# Fitting a nanobody to a ricin B lectin domain

The site on this target, a ricin B lectin domain-containing protein from Agaricomycetes, mixes two kinds of chemistry. Valine and isoleucine side chains on its strands offer a hydrophobic surface, but charged and amide groups lie close beside them. A binder has to cover the former without stripping the latter of hydrogen-bond partners.

The target sequence is: MSQIQTGRYNIVNVKQRTVATLADPNDGTPLSADTSNFVDTAKWNVTRLGNGKYQLQNVGSANYANVVSRPPVGSTVEGRNAPTQWVIQETRVRGQYTIATTDSRLFWGLIDEETGTSVELAGSATDQRNWWIFTPTR

The starting nanobody is: EVQLQASGGGLVQAGGSLRLSCAASRSVENLLVLGWYRQAPGKQRELVASILAGVSTTYPDSVKGRFAISRDNAENTVYLQMNSLKPEDTAVYYCNTQRGSSIQFWGQGTQVTVSS

Computed backbone of the complex, before any changes:
């Protein structure tokens, strides 16, 4: 399995073919789907930590992808000024990844392709709606 | 508002190879979904290759293993490498980019003719 290296990426949903974005710097703004990958709100500074987990910081807002404490299924992934850690693991398909809570039970997903649909935590590791491609960007 | 220009078509013998090129008026790294379609006389336009984010490719069974789509950011170009060509590959080939399912931009077509 290939590890995502520290770098700047678009984070592209495999099924929906949209990117994860953070539209503004307000605390609690949900991450959402968009089709424009060239704007700073669609770009993420992804940092691989010494423990092998990740922080994801939005280029446009400088806020981190985060989630409420002990999130249930359906919780939105939100922008916050404080980081949290995520588990990024390659799926059975080379180059496609899940982004999971640190207990590896809940995964970033998009239920549809519509602009503005929130990135939510889902329970399935094998649903392509919860699979992502990390593509380097400037 | 994206301009696309497909080129590289021509006449080729069965079993031969051909590489099509598509130049874009915007940086191809900023075009999330890129694809190649073809249309033979009397048939509907069909997808022959798609690339998502420069890395995730999709092909119909009719061309899988013979055709390869790629994106070259430095040359600002999308390619379709066509190998082991057959007479049934004869068609006008079009390149395309799209935003979601409803907004599509098409290039002018280039004719590929495969003789037996």
């Amino acid at each position: 399995m290939s590890q995502i290296q520290t770098g700047r990426y678009n984070i592209v949903n495999v099924k929906q073919r949209t990117v994860a974005t953070l539209a503004d710097p307000n605390d609690g703004t949900p991450l959402s789907a968009d089709t424009s990958n060239f704007v700073d709100t669609a770009k993420w500074n992804v940092t691989r930590l010494g423990n092998g987990k990740y922080q994801l910081q939005n280029v446009g807002s400088a806020n981190y992808a985060n989630v409420v404490s002990r999130p249930p299924v359906g919780s939105t992934v939100e922008g916050r000024n404080a980081p949290t850690q995520w588990v990024i693991q390659e799926t059975r398909v080379r180059g496609q990844y899940t982004i999971a809570t640190t207990d590896s039970r809940l995964f970033w997903g998009l239920i549809d392709e519509e602009t503005g649909t929130s990135v939510e935590l889902a329970g399935s590791a094998t649903d392509q709606r919860n699979w992502w491609i990390f593509t380097p960007t400037r | 508002e994206v301009q696309l220009q497909a080129s590289g078509g021509g006449l080729v013998q069965a079993g031969g190879s051909l590489r099509l090129s598509c130049a874009a008026s915007r940086s191809v790294e900023n075009l999330l979904v890129l694809g190649w379609y073809r249309q033979a006389p009397g048939k509907q336009r069909e997808l022959v290759a798609s690339i998502l984010a420069g890395v995730s490719t999709t092909y119909p069974d009719s061309v899988k293993g013979r055709f390869a789509i790629s994106r070259d950011n430095a040359e600002n170009t999308v390619y379709l490498q066509m190998n082991s060509l057959k007479p049934e590959d004869t068609a006008v080939y079009y390149c395309n980019t799209q935003r979601g399912s409803s907004i599509q931009f098409w290039g002018q077509g280039t004719q590929v003719t495969v003789s037996s």

All structures and binding outcomes here are computed predictions, with no assay behind them. Numbering runs sequentially along each chain and follows no antibody scheme. Residues belong to the nanobody unless identified as the target's.

## CDR1 and the neighbouring strands

The starting design is the current lead, and the first candidate adds E29->P + R99->H. In CDR1, E29 makes a backbone hydrogen bond to target N37 and a salt bridge with target R138, while R99 in CDR3 grazes target T35 and S36. Relative to the lead, the pair is predicted to be very detrimental to binding. No reliable pose emerges. Proline removes a charge and constrains the backbone, but either substitution could be responsible.

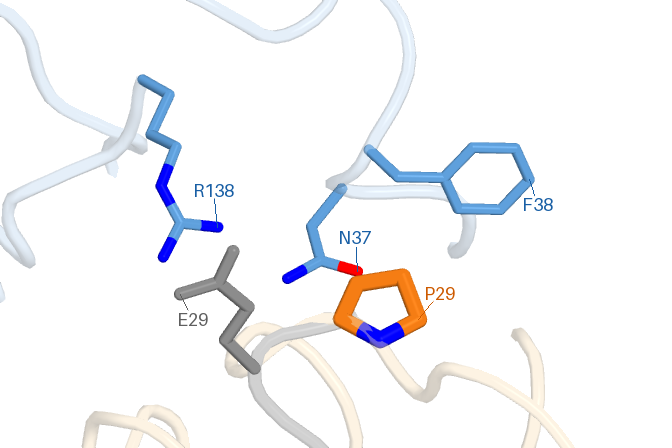
E29->P laid onto the earlier pose, with the old side chain gray, the new one orange, and target N37, F38 and R138 blue. Each close-up shows one of several predicted models, with close polar atoms joined by dashes; only those that persist from model to model count as bonds in the text.

E29->Q + L52->I alters the same glutamate along with a CDR2 leucine that rests against target V12, V14, R17 and I133. The variant's predicted affinity falls sharply. It cannot be placed with confidence, and the lost charge and the altered branching are both plausible causes.

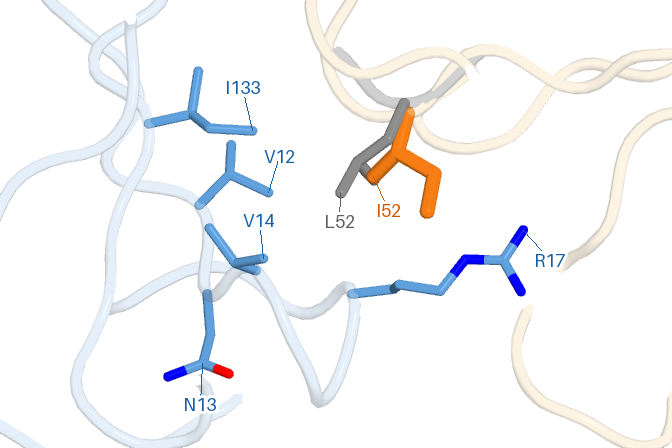
L52->I laid onto the earlier pose beside target V12, V14, R17 and I133.

L32->M replaces a CDR1 leucine that touches target V12, V19 and N37. All told, this variant is expected to bind much more weakly. Again the pose is uncertain. Since methionine is also hydrophobic, the position probably cares about shape as well.

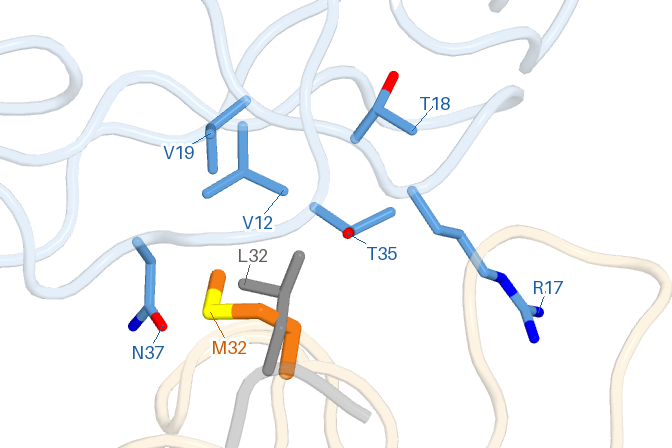
L32->M near target V12, V19 and N37.

N30->Y is also built from the starting design, where the asparagine lies against target F38. It is predicted to be the weaker binder. The tyrosine still meets F38, but E29 loses its hydrogen bond and salt bridge, and L32 leaves target V19. In this background, the ring seems to be accommodated at its neighbours' expense.

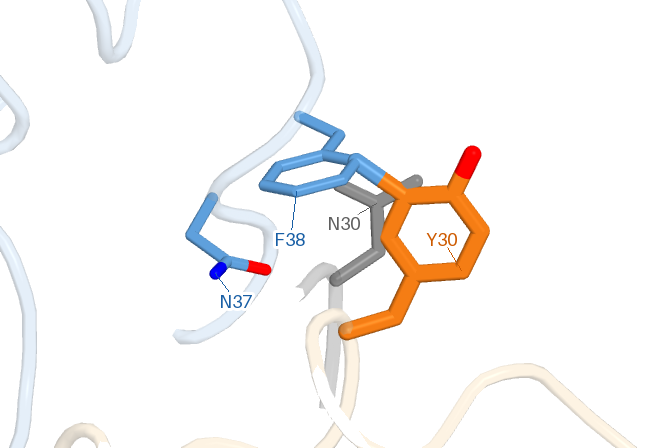
N30->Y beside target N37 and F38.

## The hydrophobic contacts of CDR2 and CDR1

Consider V55->I, at a CDR2 valine that sits on target I133. It helps predicted binding and becomes the current lead. The isoleucine keeps that contact and also reaches target T135. The extra packing presumably outweighs the accompanying loss of the E29 salt bridge.

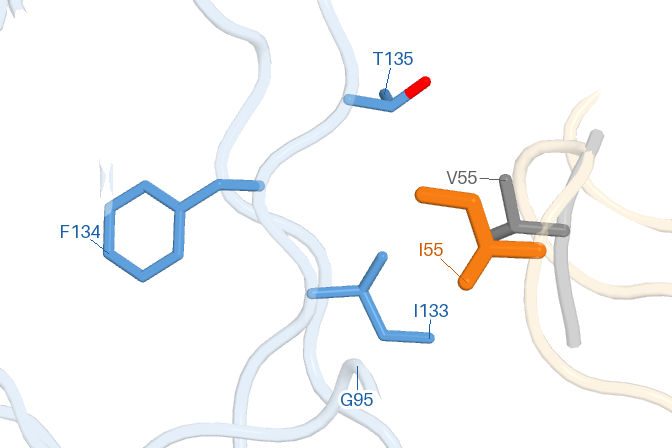
V55->I beside target I133, F134 and T135.

N30->A + L32->T changes two residues that, in this lead, cover target F38 and target V19 and N37, respectively. The pair is likely a major setback. Both smaller side chains only skim the surface. CDR2 shifts too, with L52 leaving target V12 and A53 exchanging its packing on target T135 for I133. A loosely filled CDR1 interface is a reasonable explanation, although the two effects cannot be separated.

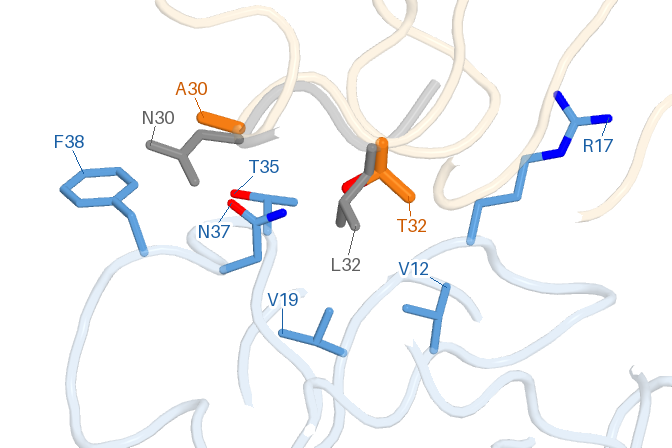
N30->A + L32->T near target V12, V19, N37 and F38.

## The polar edge and the central patch

S101->A removes a CDR3 hydroxyl from a serine that hydrogen-bonds to target E113 through both backbone and side chain. It is predicted to be about neutral for binding and is not kept. The alanine retains the backbone bond and adds a main-chain bond with target Q16. Meanwhile S102 bonds to target E113 and the E29 salt bridge returns, so these gains appear to offset the missing hydroxyl.

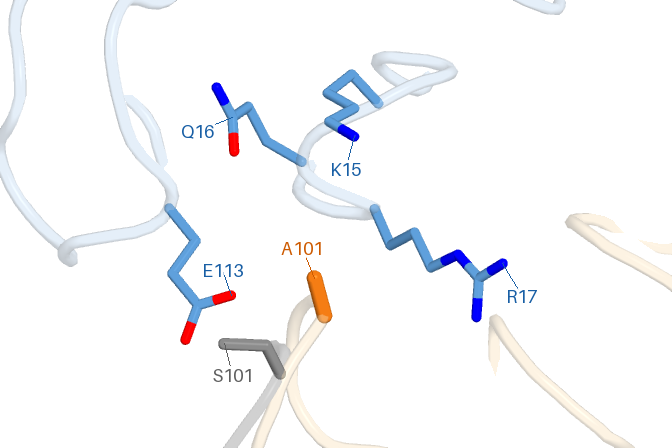
S101->A near target Q16 and E113, with the old binder laid onto the new pose.

L32->I + S101->A combines that substitution with a change to the leucine on target V19 and N37. Modelled affinity increases, and both are carried forward. I32 packs only against target N37, A101 again pairs with target Q16, and S102 now engages target E113 through backbone and side chain. L52 leaves target V12, and A53 moves its packing from target T135 to I133. Because the alanine alone is neutral, the isoleucine seems to make the difference, by itself or in cooperation with it.

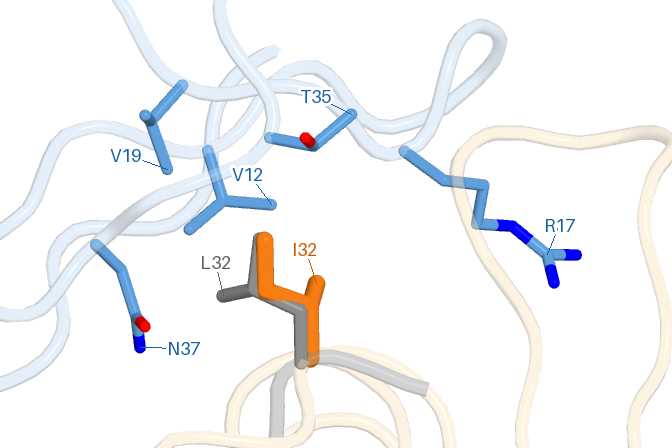
L32->I near target V12, V19 and N37.

L52->M changes the leucine now lying across target V14, R17 and I133. Overall, the variant is predicted to bind far more weakly. Methionine touches the same residues, so the contacts do not explain the drop. Ordering a more flexible side chain may be part of the cost.

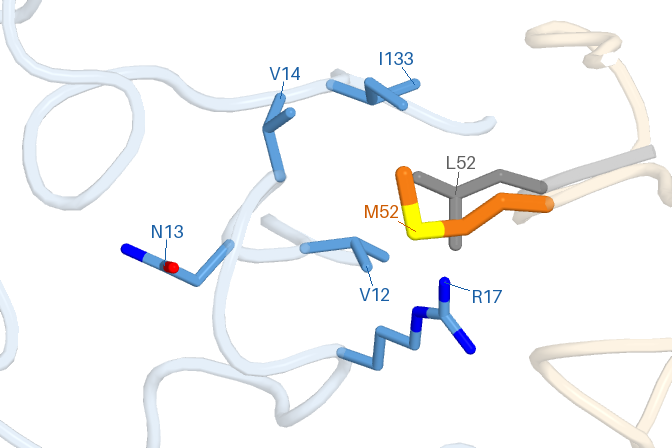
L52->M beside target V14, R17 and I133.

## CDR3 and its relation to CDR1

I103->T is made from the current lead at a CDR3 position with no persistent target contact. It is the stronger binder in the prediction and takes over as lead. The threonine makes no lasting contact either, so any effect is presumably indirect, perhaps on the loop's conformation.

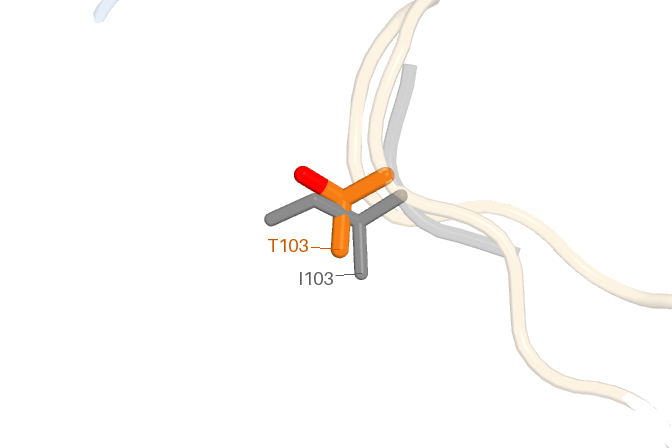
I103->T, with no target residue close enough to draw.

Now take N30->E + G100->Q. N30 leans on target F38, and G100 lightly brushes target Q16, R17, T18, T35 and E113. The pair leaves predicted binding about unchanged, and the lead stands. E30 stays on target F38, while Q100 packs against target T35 and E113 and hydrogen-bonds to the latter's backbone. However, A101 loses its hold on target Q16 and S102 its backbone bond to target E113, which suggests a roughly even exchange.

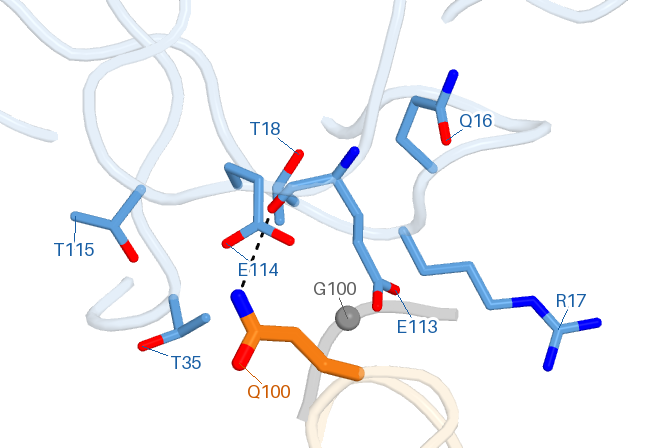
G100->Q near target Q16, T35 and E113.

G100->D puts an acid in place of that same lightly touching glycine. It is likely a severe setback. No dependable pose is found. A carboxylate near target E113 could be repelled, which would fit the tolerance of neutral glutamine in the previous pair.

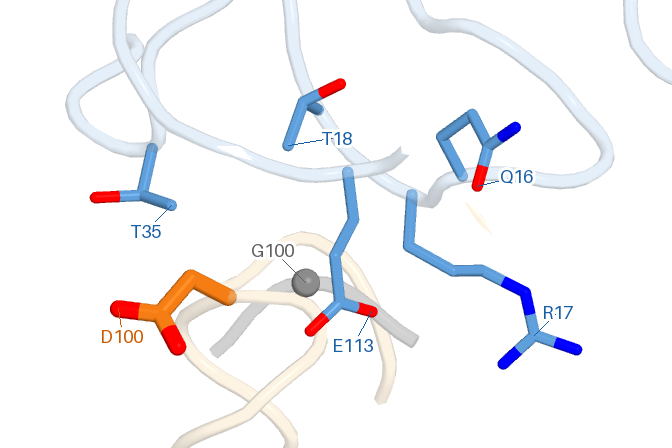
G100->D laid onto the earlier pose near target Q16, R17, T35 and E113.

I32->L + A101->S restores two starting residues, replacing the isoleucine on target N37 and the alanine that engages target Q16 and E113. Against the current lead, this is predicted to be strongly detrimental to binding. L32 regains target V19, L52 target V12, and A53 its packing on target T135 in place of I133. S101 recovers its side-chain bond to target E113 but loses target Q16, and S102 loses its bonds to target E113. The CDR3 network may matter more than the recovered packing.

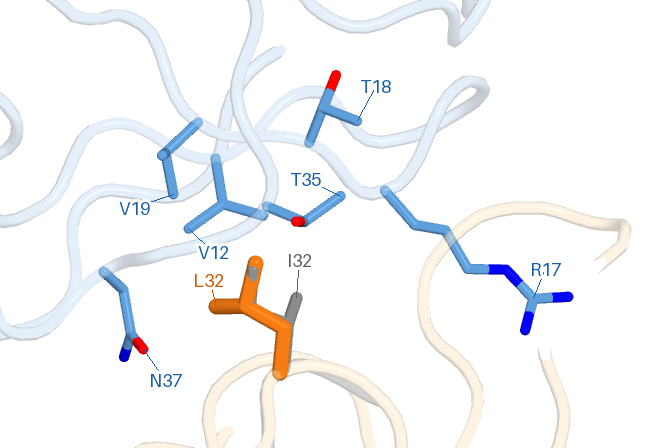
I32->L near target V12, V19 and N37.

## The flanks of the site

N30->Y + T57->I changes the asparagine against target F38 and a CDR2 threonine with no stable target contact. Computed affinity rises, and both substitutions join the lead. Y30 packs against target N37 and F38 and makes a backbone hydrogen bond to N37 as E29 loses its own. I55 also slips off target T135. Tyrosine alone was unfavourable in the starting design, so the gain could reflect the changed background, I57, or both.

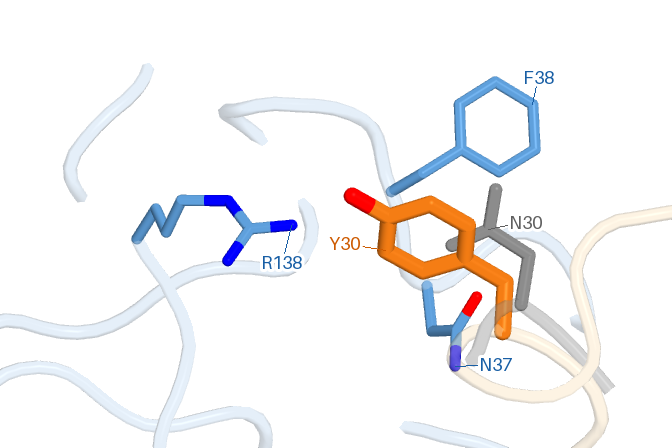
N30->Y beside target N37, F38 and R138.

I55->K introduces a charge where isoleucine covers target I133. On balance, the variant is expected to bind far more weakly. Its placement is unresolved, but lysine probably suits this hydrophobic spot poorly compared with valine or isoleucine.

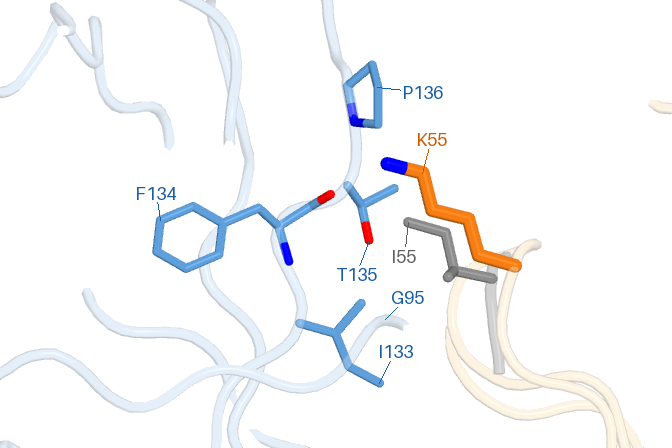
I55->K laid onto the earlier pose beside target I133, F134 and T135.

R99->G, built from the same lead, removes an arginine side chain that now rests on target T35. It is predicted to be much the weaker binder. Glycine scarcely reaches that threonine, and both the lost packing and a more mobile CDR3 may contribute.

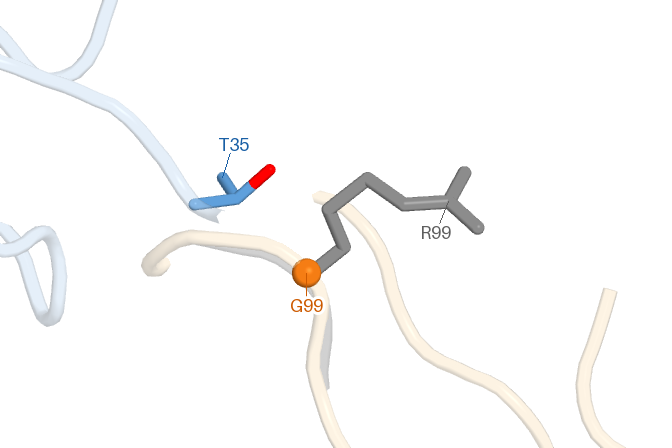
R99->G beside target T35.

## The whole interface

The best design carries N30->Y + L32->I + V55->I + T57->I + S101->A + I103->T. It has a confidently modelled interface and is predicted to bind far better than the start.

Its sequence is: EVQLQASGGGLVQAGGSLRLSCAASRSVEYLIVLGWYRQAPGKQRELVASILAGISITYPDSVKGRFAISRDNAENTVYLQMNSLKPEDTAVYYCNTQRGASTQFWGQGTQVTVSS

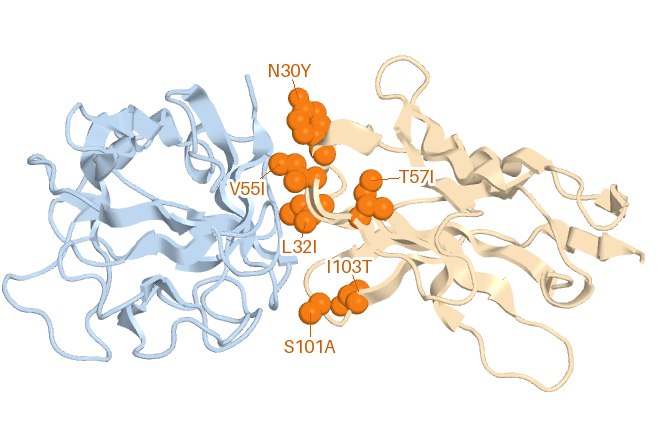
The final complex, with the target pale blue, the binder pale orange, and side chains that differ from the start as orange spheres.

The predictions favor branched hydrophobic side chains where CDR2 meets the strands: leucine at 52 over target V14, R17 and I133, and isoleucine at 55 on target I133. Between them, A53 covers target V12 and I133 and bonds through its backbone to target T135. V33 and Q98 also engage target R17, and S56 bonds to target Q96.

In CDR1, they favor keeping E29 opposite target R138, with isoleucine at 32 against target N37 when accompanied by A101. Tyrosine at 30 suits target N37 and F38, though only in the later background that includes I57. In CDR3, they favor arginine at 99 on target T35, a small alanine at 101 whose backbone meets target Q16 and E113, a serine at 102 bonding to target E113, and threonine at 103.

The predictions argue against methionine at 32 or 52, lysine at 55, aspartate at 100 and glycine at 99. Shrinking 30 and 32 together also fares badly, as do both pairs that replace E29, although that residue's own contribution is never isolated.